Student: One arginine of the target stands out, sitting near the start of a helix and touched by both antibody chains, VH and VL. The target is large ribosomal subunit protein uL13: MKIIDGKNAVLGRLASYAAKEALKGEDIVILNCEQVIITGNKRDIRETFESKRRRVGSGQKGPKHSRTADKIVKRTIRGMLPNHRKGRGKIALKKINCFIGIPKEFEKRKKISGKREKKTKFISVKEISK

The starting antibody Fv is: VH: QVQLVQSGAEVKKPGASVKVSCKASGYTFTKYLIQWVRQAPGQGLEWMGEIFPLFGETEYTENFKDRVTMTRDTSTSTVYMELSSLRSEDTAVYYCARQDISKGGYLTFDVWGQGTLVTVSS VL: DIQMTQSPSSLSASVGDRVTITCGASENIGDDLNWYQQKPGKAPKLLIYGADNLEDGVPSRFSGSGSGTDFTLTISSLQPEDFATYYCQNTKLFPITFGQGTKVEIK

Numbering sequentially along each chain, that arginine is R13. What holds it?

Tutor: VH E50 forms a salt bridge with it, and VL F94 lies against it. These structures and all outcomes come from computation, not experiment.

Student: The first trial is VH L107Y in CDR-H3, where the leucine only grazes target R13 and K20. What happens?

Tutor: Predicted binding is stronger, so the change is kept. The tyrosine rests on target S16 and K20 and hydrogen-bonds to the backbone of Y17. Its reach and hydroxyl probably outweigh the losses, which include salt bridges from VL D31 and D32.

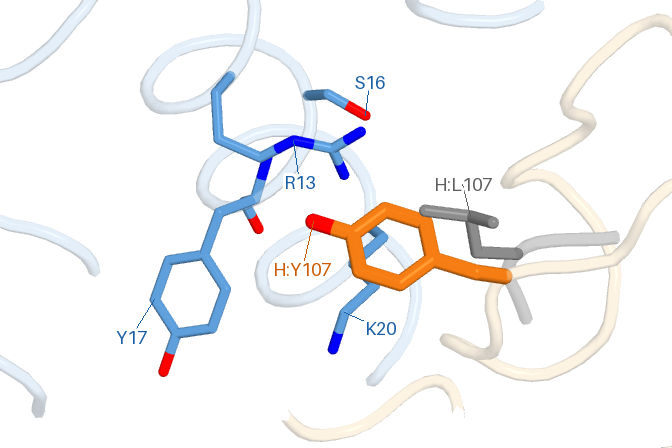
VH L107Y beside target R13, S16, Y17 and K20, with the old side chain gray, the new one orange and target residues blue. Each close-up shows one of several predicted models, with close polar atoms joined by dashes; a bond that most other predictions lack is treated as absent in the text.

Student: What about VH E57Y in CDR-H2? The glutamate touches target V10, L11, I38 and T39 and hydrogen-bonds to the backbone of L11 and G12.

Tutor: It ranks far worse than the best design so far, and no reliable binding pose emerges. A carboxylate is well suited to accepting backbone hydrogen bonds, and a bulky ring probably cannot take its place.

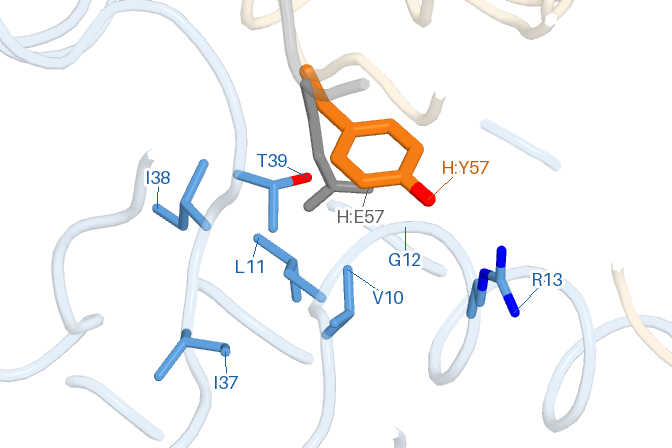
VH E57Y with target V10, L11, G12, R13, I37, I38 and T39.

Student: And VH L54W with E57R? L54, also in CDR-H2, just brushes target T48, while E57 has those same backbone bonds.

Tutor: Predicted binding is far weaker, with the pose left uncertain. Arginine reverses the charge and donates hydrogen bonds where glutamate accepts them. That is a plausible cause, though the tryptophan may contribute.

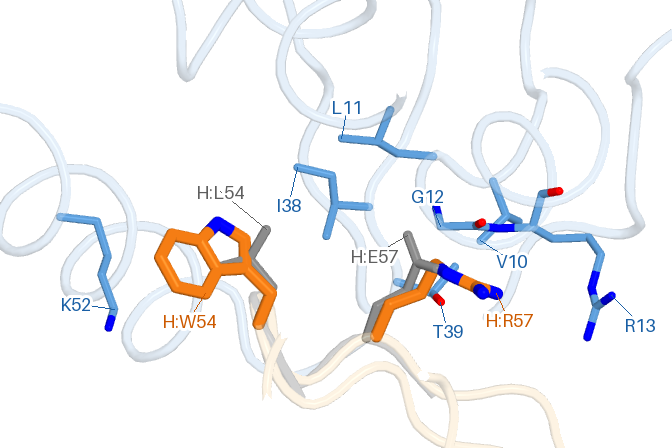
VH E57R and L54W, laid onto the earlier pose, with target V10, L11, G12, R13, I38, T39 and K52.

Student: VL P95L changes a CDR-L3 proline that has no lasting contact with the target. How does it fare?

Tutor: It ranks better and joins VH Y107 in the best design so far. The leucine makes no lasting contact either. Elsewhere, VL L93 regains target Y17, and VL D31 and VH Y106 regain target K24, while some VH hydrogen bonds disappear. Removing the rigid proline may let the loop settle differently, but the contacts do not establish that.

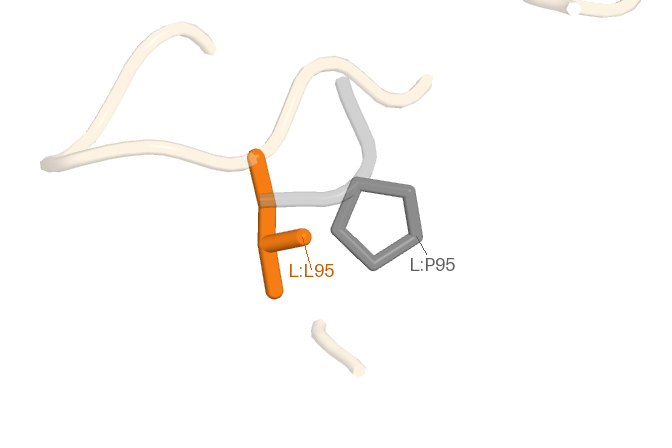
VL P95L, with the old binder laid onto the new pose and no target residue close enough to draw.

Student: VL D31, in CDR-L1, now has its salt bridge to target K24. What does D31E do?

Tutor: The ranking hardly moves, so the aspartate stays. The glutamate keeps no steady contact, which suggests the bridge is worth little.

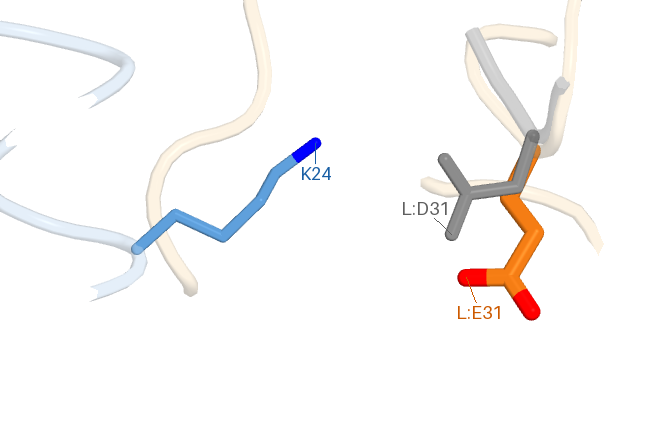
VL D31E with target K24.

Student: Next, VH F52M comes with VL F94T. F52, in CDR-H2, lies on target G12, T76 and M80. F94, in CDR-L3, touches target R13, Y17 and G114, and its backbone hydrogen-bonds to R13.

Tutor: Together they make predicted binding weaker. The methionine keeps target G12 and M80 but loses T76, and the threonine trades the old partners for target R116. Broad rings probably cover these surfaces better, but the two effects cannot be separated.

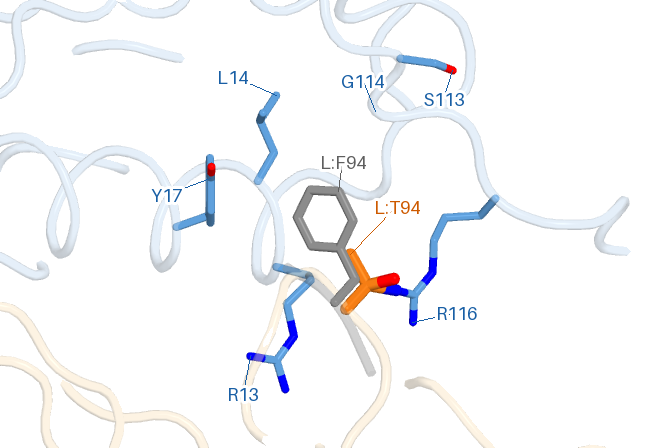
VL F94T with target R13, L14, Y17, S113, G114 and R116.

Student: How about VH E57K with G105K? E57 bonds to the backbone of target L11 and G12, and G105, in CDR-H3, only skims target K20, L23 and K24.

Tutor: This pair ranks far worse and yields no dependable pose. Both lysines bring positive charge toward an already basic surface, and one replaces the hydrogen-bonding carboxylate. Either could be responsible.

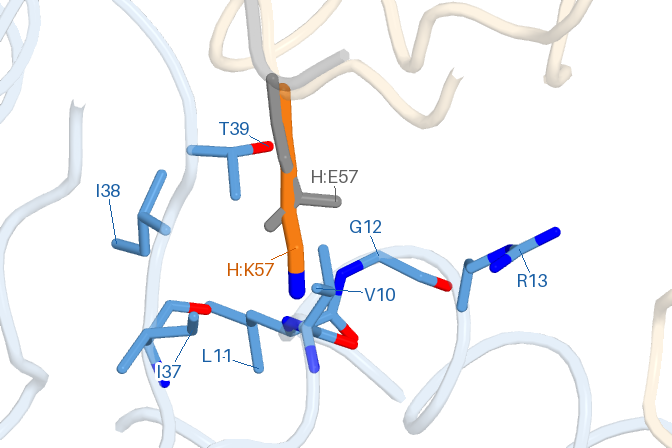
VH E57K, laid onto the earlier pose, with target V10, L11, G12, R13, I37, I38 and T39.

Student: VH I101, in CDR-H3, nestles against target A19, K20, L23 and M80. What comes of I101H?

Tutor: Predicted binding is much weaker. The histidine touches target M80 and hydrogen-bonds to its backbone but leaves the other partners, and VH K31 loses its hold on target M80 and L81. This largely nonpolar patch seems to prefer a hydrophobic side chain to an extra hydrogen bond.

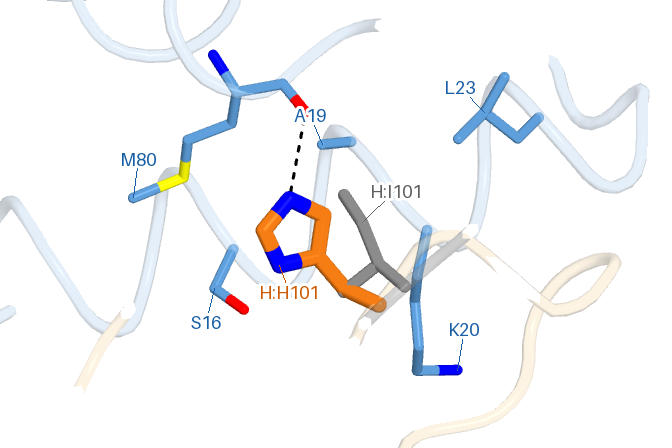
VH I101H with target S16, A19, K20, L23 and M80.

Student: And VH G105H alone, where the glycine lightly touches target K20, L23 and K24?

Tutor: It ranks far worse. The histidine does lie on target L23 and K24, and its backbone bonds to K20. However, VH I101 loses target A19, and VH Y107 loses its bond to target Y17. A side chain here may push the loop off its more useful contacts.

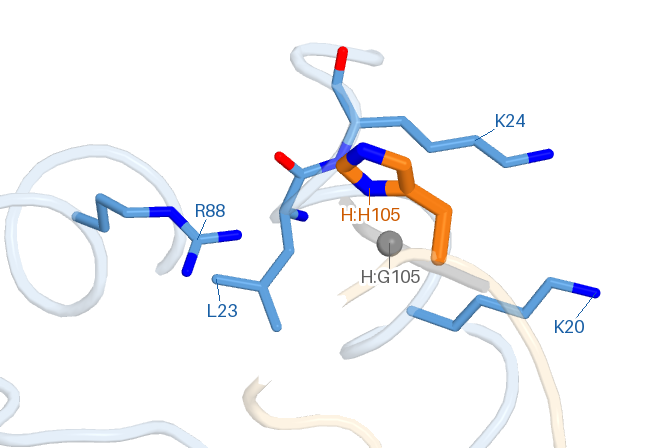
VH G105H with target K20, L23, K24 and R88.

Student: VH E57L puts a hydrophobic residue where the glutamate meets target V10, L11, I38, T39 and the G12 backbone. What is the result?

Tutor: Weaker predicted binding. The leucine touches just target L11 and G12, with no hydrogen bonds, and neighboring VH contacts shift. Despite the nonpolar surroundings, the position appears to need an acceptor for the target backbone.

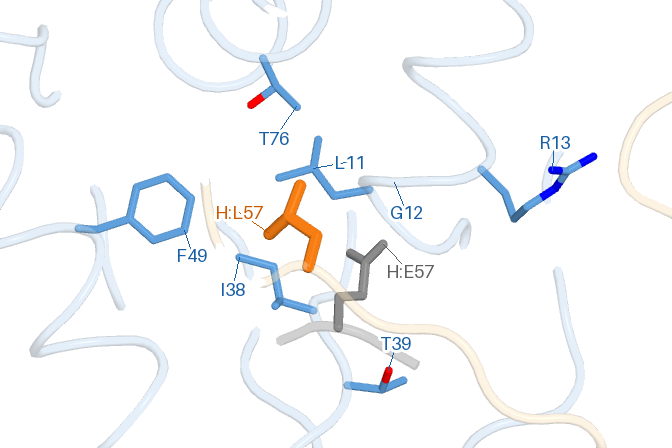
VH E57L with target L11, G12, R13, I38, T39, F49 and T76.

Student: What of VH E57D with VL T91V? E57 still bonds to the backbone of target L11 and G12, while T91, in CDR-L3, has no regular target contact.

Tutor: The pair ranks better, and both changes enter the best design so far. The aspartate keeps target V10, I38, T39 and the G12 bond, giving up L11, and the valine makes no steady contact. VH L33 now touches target G12 and S16, and VH Y107 packs against target Y17. A shorter acid may let the surfaces approach more closely, but neither change can be credited alone.

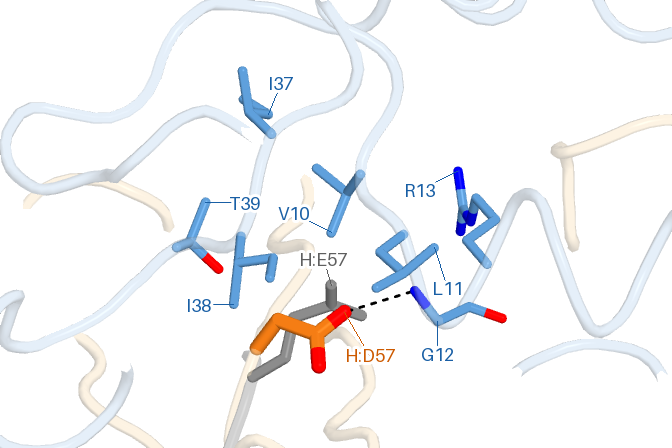
VH E57D with target V10, L11, G12, R13, I37, I38 and T39.

Student: Does VL D31Y matter, given the aspartate's salt bridge to target K24?

Tutor: Predicted binding is about the same, and the change is not kept. The tyrosine finds no stable partner. As with glutamate, losing this bridge seems to cost little.

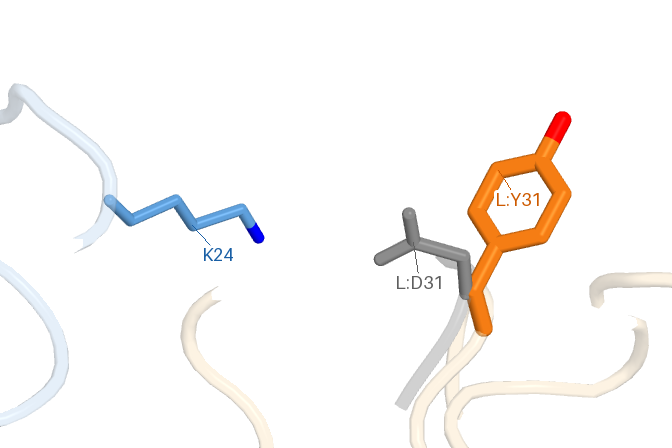
VL D31Y with target K24.

Student: Then there is VH L54I with S102G. L54 grazes target T48, and S102, in CDR-H3, hydrogen-bonds through its backbone to target R88.

Tutor: That design ranks worse. The isoleucine reaches target K52 and the glycine keeps the R88 bond, while VH Y107 loses its packing on target Y17. Glycine might loosen the loop, but the contacts leave the cause unclear.

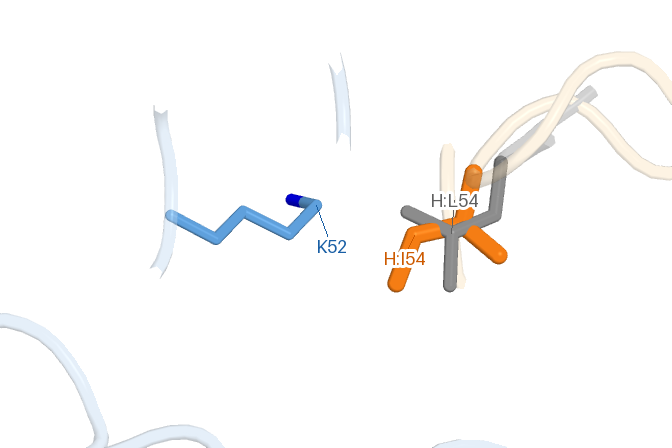
VH L54I with target K52.

Student: What about VH D57L with G105M? D57 touches target V10, I38 and T39 and bonds to the G12 backbone. G105 skims target K20, L23, K24 and R88.

Tutor: Predicted binding is far weaker, and no pose is trustworthy. Leucine at VH 57 and a side chain at VH 105 each hurt in earlier designs, so both may contribute.

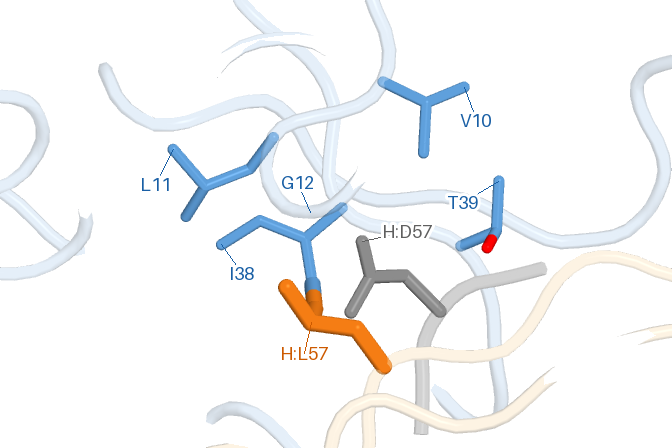
VH D57L with target V10, L11, G12, I38 and T39.

Student: And VH Y106Q, where the CDR-H3 tyrosine leans on target K24?

Tutor: It ranks about level, so the tyrosine remains. The glutamine only brushes target K20 and K24, suggesting that the ring's contact is dispensable.

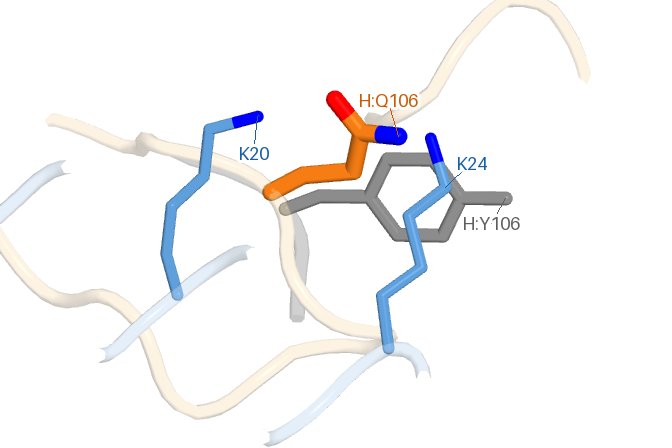
VH Y106Q with target K20 and K24.

Student: Which design is best overall?

Tutor: The one carrying VH L107Y and E57D with VL P95L and T91V. It ranks far better than the start, and its interface is predicted with confidence: VH: QVQLVQSGAEVKKPGASVKVSCKASGYTFTKYLIQWVRQAPGQGLEWMGEIFPLFGDTEYTENFKDRVTMTRDTSTSTVYMELSSLRSEDTAVYYCARQDISKGGYYTFDVWGQGTLVTVSS VL: DIQMTQSPSSLSASVGDRVTITCGASENIGDDLNWYQQKPGKAPKLLIYGADNLEDGVPSRFSGSGSGTDFTLTISSLQPEDFATYYCQNVKLFLITFGQGTKVEIK

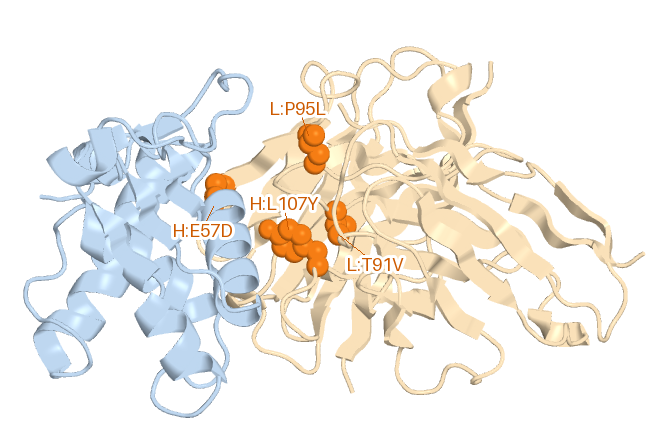
The final complex, with the target pale blue, the binder pale orange and side chains that differ from the start as orange spheres.

Student: So what does this target want from a binder?

Tutor: The predictions favor an acid at VH 57, accepting a hydrogen bond from the backbone of target G12. Along the helix that follows, they favor tyrosine at VH 107 against target S16, Y17 and K20, hydrophobic isoleucine at VH 101 against target A19, K20 and L23, and glycine at VH 105.

The phenylalanines at VH 52, over target G12 and M80, and VL 94, against target R13 and Y17, look worth keeping, though they were only changed together. VH E50 retains its salt bridge to target R13 but is untested. Leucine at VL 95 helps, apparently indirectly, while VL 31 and VH 106, near target K24, tolerate the changes tried.

The predictions disfavor aromatic, basic or hydrophobic residues at VH 57, histidine at VH 101 and bulk at VH 105, even where the new side chain gains a contact of its own.